A binder for this face of a bacterial FeoA-like domain protein, from a ferrous iron transport system, has a mixed surface to satisfy. Nonpolar side chains sit among charged ones and stretches of loop backbone, and any polar group that gives up its water needs a new partner.

Target sequence: MPLAMVACGETRTIQSFNGDENLKQHLLDIGLVPGEKVEVIGENSSGLILKIKGVRLALNRGLAQRITVY

Starting nanobody: QVQLVESGGALVQPGGSLRLSCAASGFTSSIYLYRWYRQAPGKEREWVAGIRIVGNATSYEDSVKGRFTISRDDARNTVYLQMNSLKPEDTAVYYCAAHDPSYSGYYRSKDYWGQGTQVTVSS

The predicted pose of the binder on its target:
Amino acid sequence: MPLAMVACGETRTIQSFNGDENLKQHLLDIGLVPGEKVEVIGENSSGLILKIKGVRLALNRGLAQRITVY
Amino acid sequence: QVQLVESGGALVQPGGSLRLSCAASGFTSSIYLYRWYRQAPGKEREWVAGIRIVGNATSYEDSVKGRFTISRDDARNTVYLQMNSLKPEDTAVYYCAAHDPSYSGYYRSKDYWGQGTQVTVSS
């Protein structure tokens, strides 16, 4: 399931990314790592608000669709 | 509370089409996400498609991309799953889920599920 389809208050585990190596490296650099837990805590018109390791992160909807979670 | 009723499941031949409906009733105004799931006999329930109300953002499981389309009609509080080019492996009970913010904690979502509708693809 893509991260873009995770409900608010749900916690999922990052499985993989769909995209080029530059995108994958950027997502890794900001803490979106396979095996890491991510919580969706809200949404706005631009995308999702995430919580990873206690840090809040805004992620646009297009990027959230490229992240597969379980 | 919210109640969901799926309908439109039928027996259809391979290559056929069906449109599933998920009618929502009750306090539906705060629902922000609908998801379709399916469960074949002896298998785990799997996610099929979803739609977020903001921006009408849709997404699909890889095996149904290009064949299935999720849509919604706000006036009728109904979400649809148009299923084209049906295959025997699409045979399952299809479930609609709706997600609503918790009234006691805005970070929590209440999950509502329908009872399901049977889709059978067989020659």

Nothing here is measured in a lab: the structures are predicted, and each effect is judged by the model's score for the interface. Numbering runs sequentially along each chain rather than by an antibody scheme. Every swap is made in the binder, starting from the template, the best design so far.

## Candidate 1: position 52

The swap is Arg52 to Phe, in CDR2. The model cannot place the starting nanobody reliably, so Arg52 has no assignable contacts. The candidate ranks about the same. Its placement is also uncertain, and the template stays.

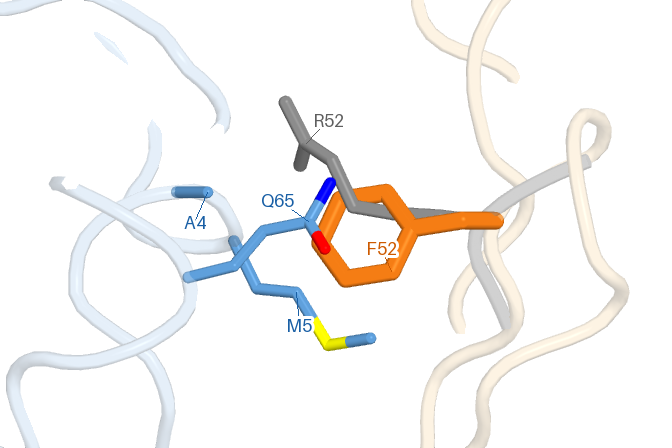
Arg52 to Phe near target Ala4, Met5 and Gln65, with the old binder overlaid on the new pose (old side chain gray, new orange, target blue). Throughout, dashed lines are the polar contacts of just the one model drawn; the text follows the consensus of the predictions, so the two can differ.

## Candidate 2: position 57

Next is Ala57 to Leu, also in CDR2 and also without assignable contacts. This candidate is far superior by the score and becomes the template. The nanobody now has a defined pose, with Leu57 against target Met5, Arg61 and Gln65. Leucine probably reaches nonpolar parts of these helical residues that alanine cannot.

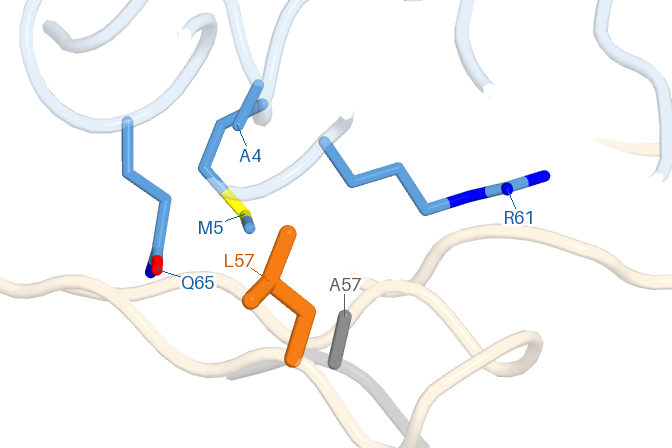
Ala57 to Leu beside target Met5, Arg61 and Gln65.

## Candidate 3: positions 52, 57 and 99

The swaps are Arg52 to Gln, Leu57 to Tyr and His99 to Asn. Arg52 hydrogen-bonds to the target backbone at Ala4 and Val6, forms a salt bridge with Glu43 and touches Leu48. Leu57 covers its helical patch, and His99, in CDR3, meets target Ala7.

The candidate ranks far lower. Gln52 shifts to target Arg61 and Gln65, Tyr57 keeps only Gln65, and Asn99 has no stable partner. Binder Thr58 and Ser109 lose backbone hydrogen bonds too, so no single swap can be blamed.

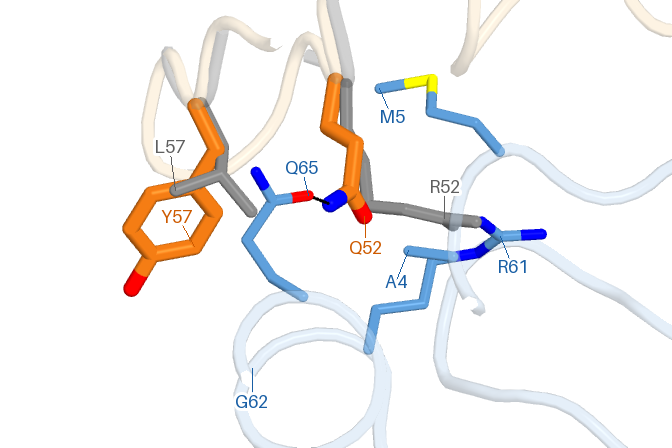
Arg52 to Gln and Leu57 to Tyr near target Met5, Arg61 and Gln65, with the old binder overlaid on the new pose.

## Candidate 4: positions 32, 108 and 109

Tyr32 to Ile in CDR1 accompanies Arg108 to Val and Ser109 to Trp in CDR3. Tyr32 and Ser109 both hydrogen-bond to the backbone of target Cys8, while Arg108 grazes Cys8 and Gly9. By the model, binding is far less likely. Ile32 brushes target Glu43, Val108 lacks a steady contact, and Trp109 lies against Cys8 and Gly9. Binder His99 gains a bond to Cys8, apparently too little to replace those lost.

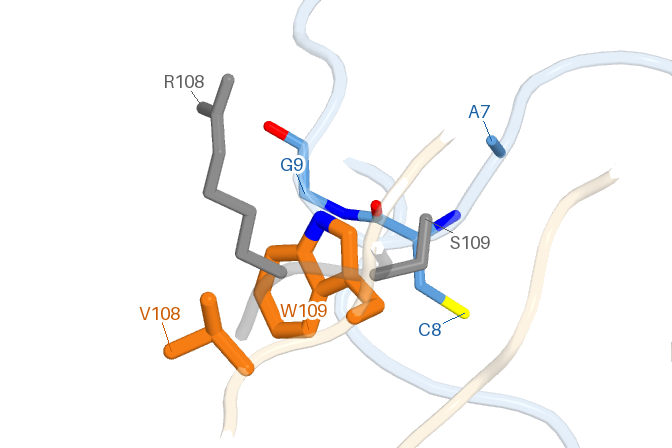
Ser109 to Trp and Arg108 to Val beside target Ala7, Cys8 and Gly9.

## Candidate 5: positions 52, 54 and 106

This candidate combines Arg52 to Asn, Val54 to Ala and Tyr106 to Ser. Arg52 links the target backbone and Glu43, Val54 rests on target Arg61, and Tyr106 has no stable partner. It is far inferior by the score. No reliable pose remains, plausibly because the shorter CDR2 side chains cannot reach their partners.

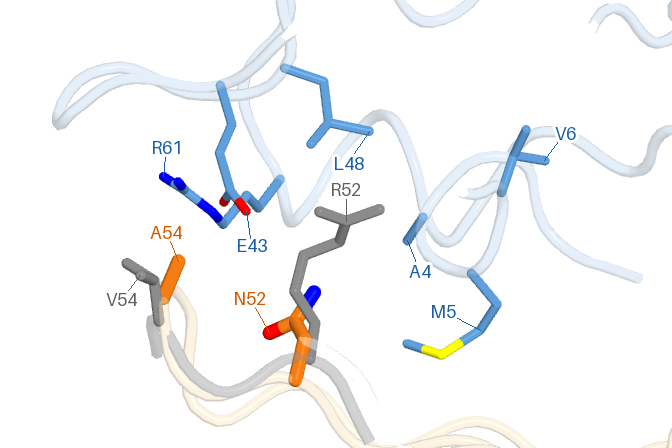
Arg52 to Asn and Val54 to Ala, overlaid on the template's pose near target Glu43, Leu48 and Arg61.

## Candidate 6: position 106

Tyr106 to Gly removes a CDR3 ring that makes no lasting contact. The rank hardly moves, and the template stays. Glycine finds no partner either, suggesting that the ring is dispensable.

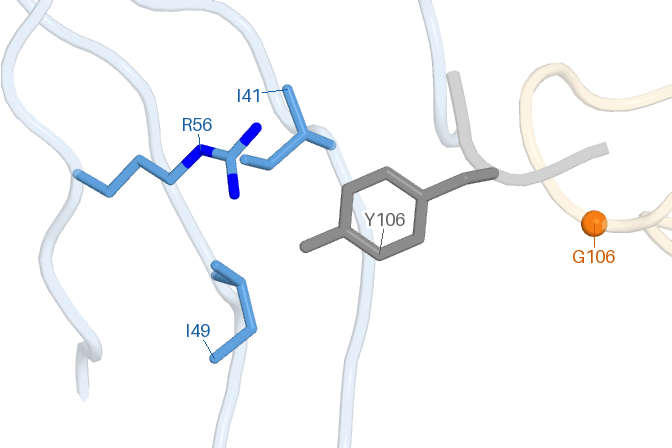
Tyr106 to Gly with target Ile41, Ile49 and Arg56.

## Candidate 7: position 32

Tyr32 to Arg replaces the ring that lies against target Cys8 and bonds to its backbone. The result ranks lower. Arg32 only skims target Glu43, and binder Ser109 loses its backbone pairing with Cys8. Binder His99 and Pro101 pick up contacts there, but tyrosine seems to hold this loop better.

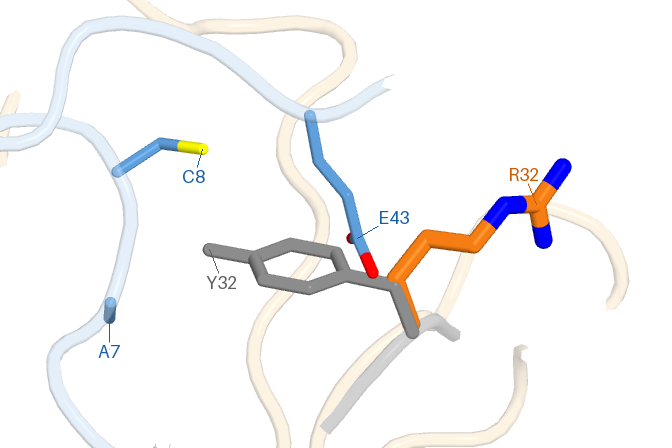
Tyr32 to Arg near target Ala7, Cys8 and Glu43.

## Candidate 8: positions 52, 58 and 109

The swaps are Arg52 to His, Thr58 to Met and Ser109 to Thr. Arg52 pairs with target Glu43, the Thr58 backbone bonds to Gln65, and Ser109 bonds to Cys8. The model finds this candidate far less likely to bind. His52 hydrogen-bonds to Glu43 but lacks arginine's salt bridge and backbone bonds. Met58 and Thr109 touch the target without hydrogen bonds, and binder Tyr32 leaves Cys8. The combined polar losses probably explain the drop.

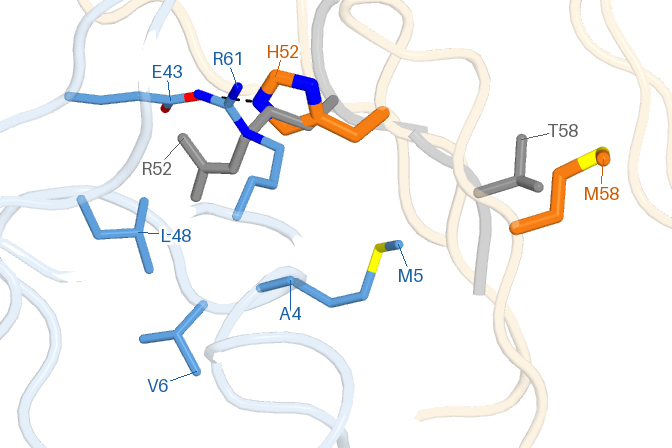
Arg52 to His and Thr58 to Met near target Met5, Glu43 and Arg61.

## Candidate 9: positions 57, 59 and 109

Leu57 to Arg joins Ser59 to Ala and Ser109 to Arg. Leu57 covers target Met5, Arg61 and Gln65, while the serines bond to Gln65 and Cys8 respectively. The candidate ranks far lower. Arg57 touches only target Arg61, a like charge, and both serine positions lose their hydrogen bonds. A new salt bridge from Arg109 to target Glu10 apparently cannot compensate.

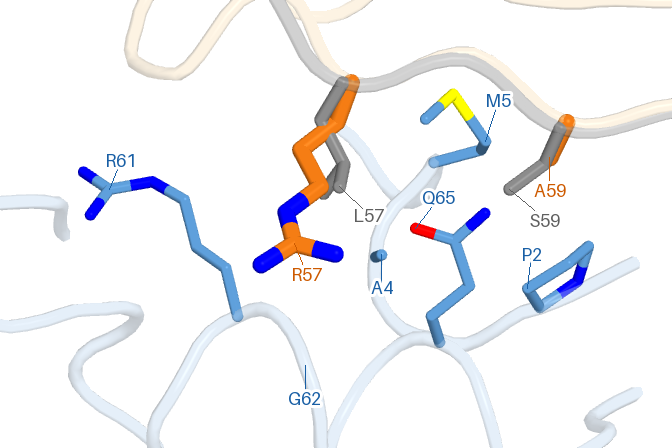
Leu57 to Arg and Ser59 to Ala beside target Pro2, Met5, Arg61 and Gln65.

## Candidate 10: positions 32, 35 and 54

Here the swaps are Tyr32 to Asn, Arg35 to Phe and Val54 to Tyr. Tyr32 and Val54 meet target Cys8 and Arg61 respectively. Arg35, in CDR1, bonds to the backbone of target Met5 and pairs with Glu10, despite the target's nearby Arg12. By the score, the result is far inferior. The pose becomes uncertain. Phenylalanine cannot reproduce arginine's polar bonds, though any of the swaps may contribute.

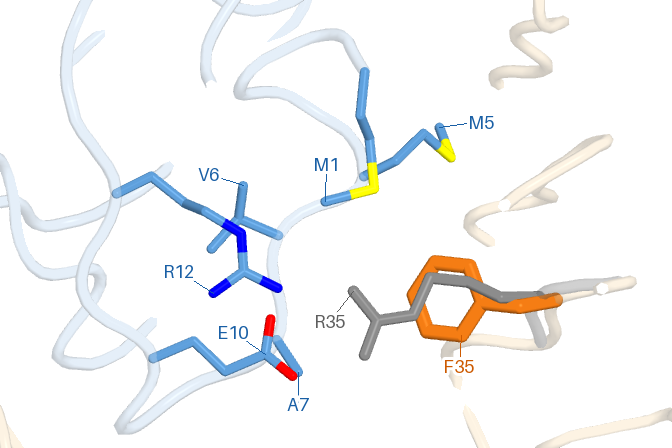
Arg35 to Phe, overlaid on the template's pose near target Met5, Glu10 and Arg12.

## Candidate 11: position 57

Leu57 to Tyr now comes alone, at the contact with target Met5, Arg61 and Gln65. It ranks far lower. Tyrosine keeps those partners, adds Ala4 and bonds to the Arg61 backbone, but binder Thr58 loses its bond to Gln65 and Arg52 leaves target Leu48. The larger ring probably unseats its neighbours, so extra local contacts can mislead.

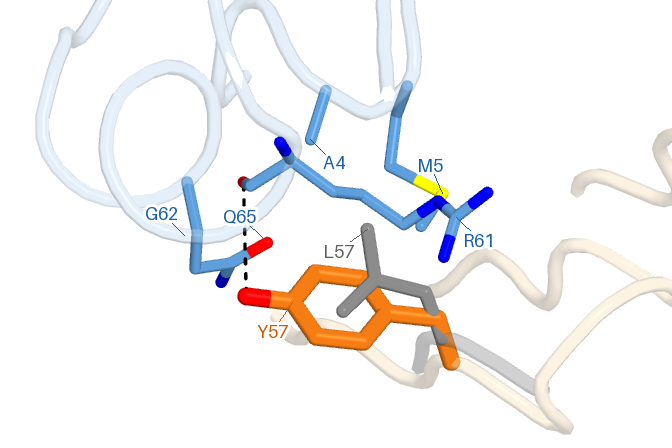
Leu57 to Tyr beside target Ala4, Met5, Arg61 and Gln65.

## Candidate 12: position 99

His99 to Asn also comes alone, at the contact with target Ala7. The candidate is more likely to bind, by the model, and becomes the template. Asn99 touches the same alanine, so the contacts do not explain the gain. In candidate 3, the accompanying swaps evidently masked it.

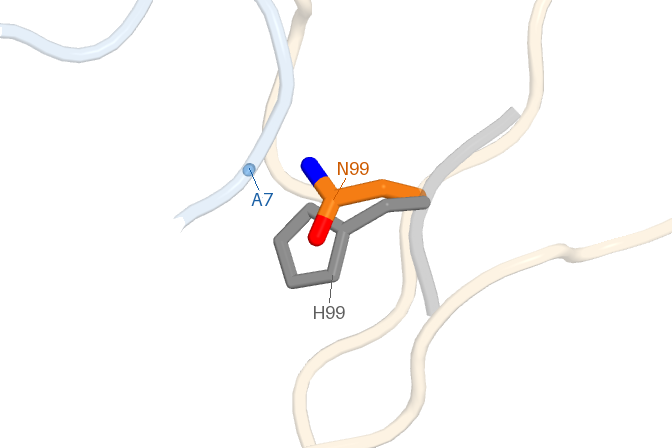
His99 to Asn beside target Ala7.

## Candidate 13: positions 33, 50 and 57

The swaps are Leu33 to Trp, Gly50 to Leu and Leu57 to Trp. All three old residues meet target Met5, Gly50 only lightly, and Leu33 also touches Ala7. The result is far inferior by the score. The model cannot settle on a pose, perhaps because so much bulk crowds Met5.

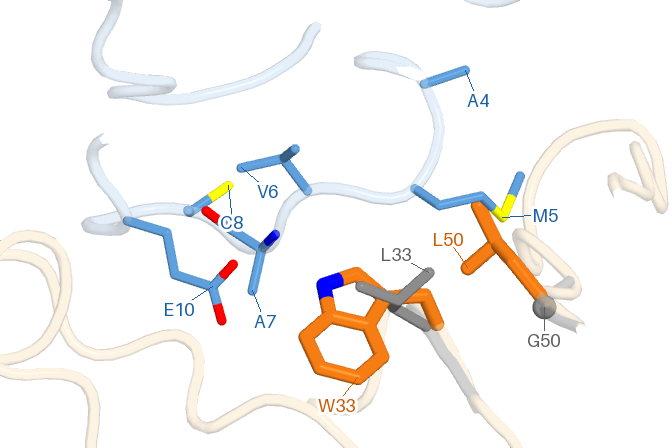
Leu33 to Trp and Gly50 to Leu, overlaid on the template's pose near target Met5 and Ala7.

## Candidate 14: position 106

Tyr106 to Gly returns on the current template, where the ring still lacks a steady partner. The rank is about level, and the swap is not kept. Gly106 stays free, while binder Arg108 gains a salt bridge to target Glu10 that brings no evident benefit.

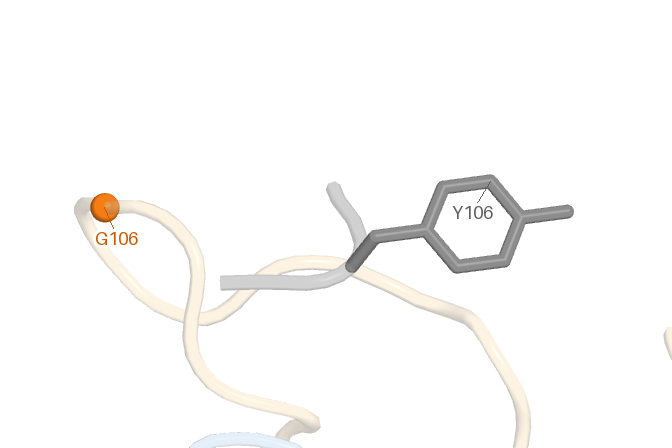
Tyr106 to Gly, with the old binder overlaid on the new pose and no target residue close enough to draw.

## Candidate 15: positions 101, 106 and 111

Pro101 to Ser, Tyr106 to Gly and Asp111 to Arg all fall in CDR3. Pro101 and Tyr106 have no stable contacts, and Asp111 sits near target Glu10. The candidate ranks higher, and all three swaps enter the template.

Ser101 and Gly106 remain free, Arg111 forms a salt bridge with Glu10, and binder Tyr107 gains a hydrogen bond to target Glu39. Turning repulsion into attraction is the likeliest reason, although that swap is not tested alone.

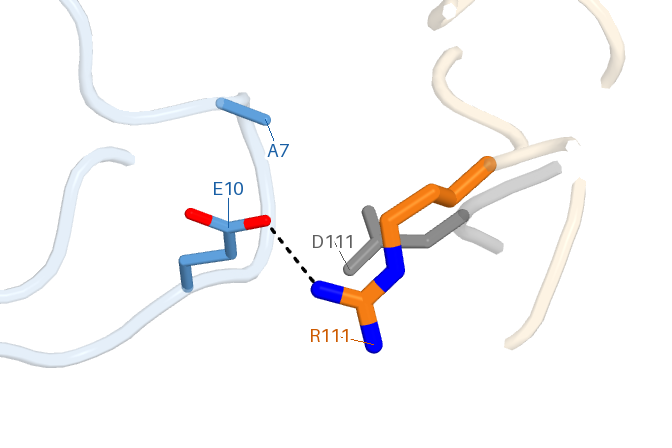
Asp111 to Arg near target Ala7 and Glu10.

## Candidate 16: position 33

Leu33 to Asp changes the CDR1 residue lying against target Met5 and Ala7. Binding becomes far less likely, by the model. No dependable pose emerges, probably because a carboxylate is costly to bury against nonpolar side chains.

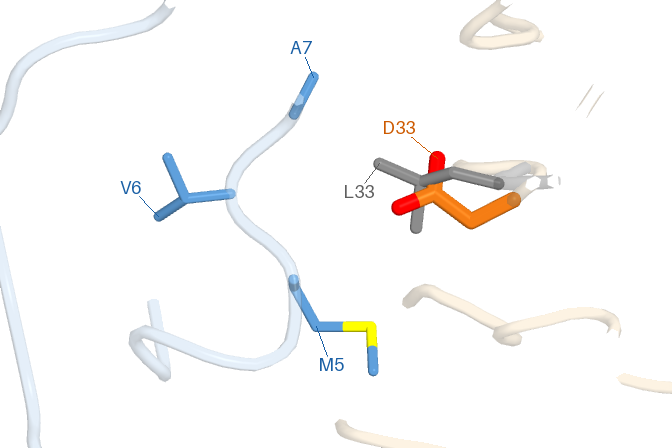
Leu33 to Asp, overlaid on the template's pose near target Met5, Val6 and Ala7.

## Candidate 17: positions 50, 54 and 109

Gly50 to Ala, Val54 to Ile and Ser109 to Thr each add one carbon, at contacts with target Met5, Arg61 and Cys8 respectively. The candidate is inferior by the score. Ala50 presses on Met5, Ile54 adds target Glu43, and Thr109 keeps the Cys8 bond. Binder Trp47 loses Met5, so alanine may displace a more useful contact, but the swaps cannot be separated.

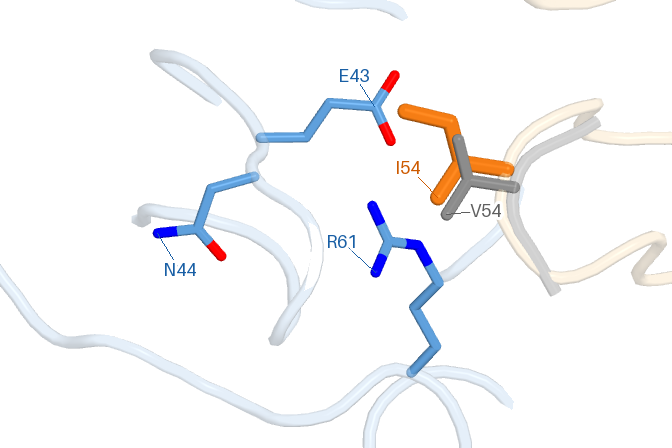
Val54 to Ile near target Glu43, Asn44 and Arg61.

## Candidate 18: positions 52, 59 and 111

The swaps are Arg52 to Lys, Ser59 to Tyr and Arg111 to Lys. The arginines pair with target Glu43 and Glu10 respectively, and Ser59 meets Pro2, Met5 and Gln65. This candidate ranks far lower. Both salt bridges survive, but Lys52 misses the target's Val6 backbone and Lys111 nears its Arg12. Tyr59 adds target Ala4, while binder Tyr32, Val54 and Leu57 lose contacts. Lysine's narrower hydrogen-bonding reach or tyrosine's bulk could be responsible.

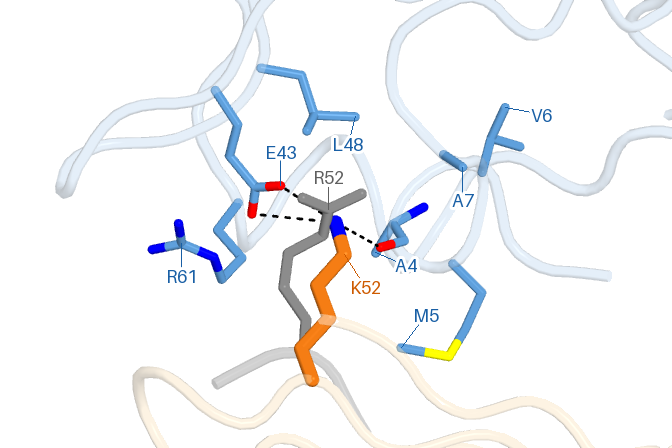
Arg52 to Lys near target Ala4, Val6 and Glu43.

## Candidate 19: position 111

Arg111 to Lys alone changes the partner of target Glu10. The score is essentially unchanged, and the template stays. Lysine keeps the salt bridge, suggesting that positive charge suffices here and that candidate 18 suffers mainly from its other swaps.

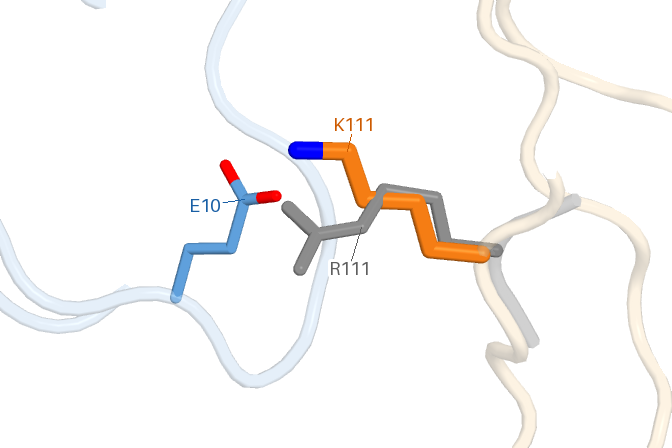
Arg111 to Lys beside target Glu10.

## The resulting design

Candidate 15 is the overall best, ranking far higher than the start, with a confidently predicted interface. It carries Ala57 to Leu, His99 to Asn, Pro101 to Ser, Tyr106 to Gly and Asp111 to Arg.

Final sequence: QVQLVESGGALVQPGGSLRLSCAASGFTSSIYLYRWYRQAPGKEREWVAGIRIVGNLTSYEDSVKGRFTISRDDARNTVYLQMNSLKPEDTAVYYCAANDSSYSGGYRSKRYWGQGTQVTVSS

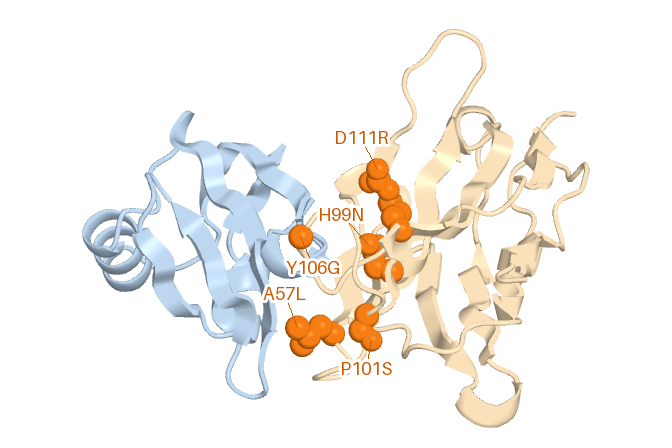
The final complex, with the target pale blue, the binder pale orange and side chains that differ from the start as orange spheres.

The predictions favor nonpolar side chains of the right size: binder Leu57 against target Arg61 and Gln65, and Leu33 with framework Trp47 around target Met5. Nearby, they favor keeping the binder's Gly50, Val54 and Ser59, though that evidence comes from combined swaps.

They also favor hydrogen bonds to the target's N-terminal backbone, supplied by binder Tyr32, Arg35, Arg52 and Ser109, and positive partners for its glutamates: Arg52 for Glu43, and Arg35 plus arginine or lysine at 111 for Glu10. Asparagine is preferred to histidine at binder position 99, while 106 needs no side chain.

By the model, the things to avoid in the binder are an aromatic ring at 57, a negative charge at 33, and swaps that gain local contacts at the expense of backbone hydrogen bonds.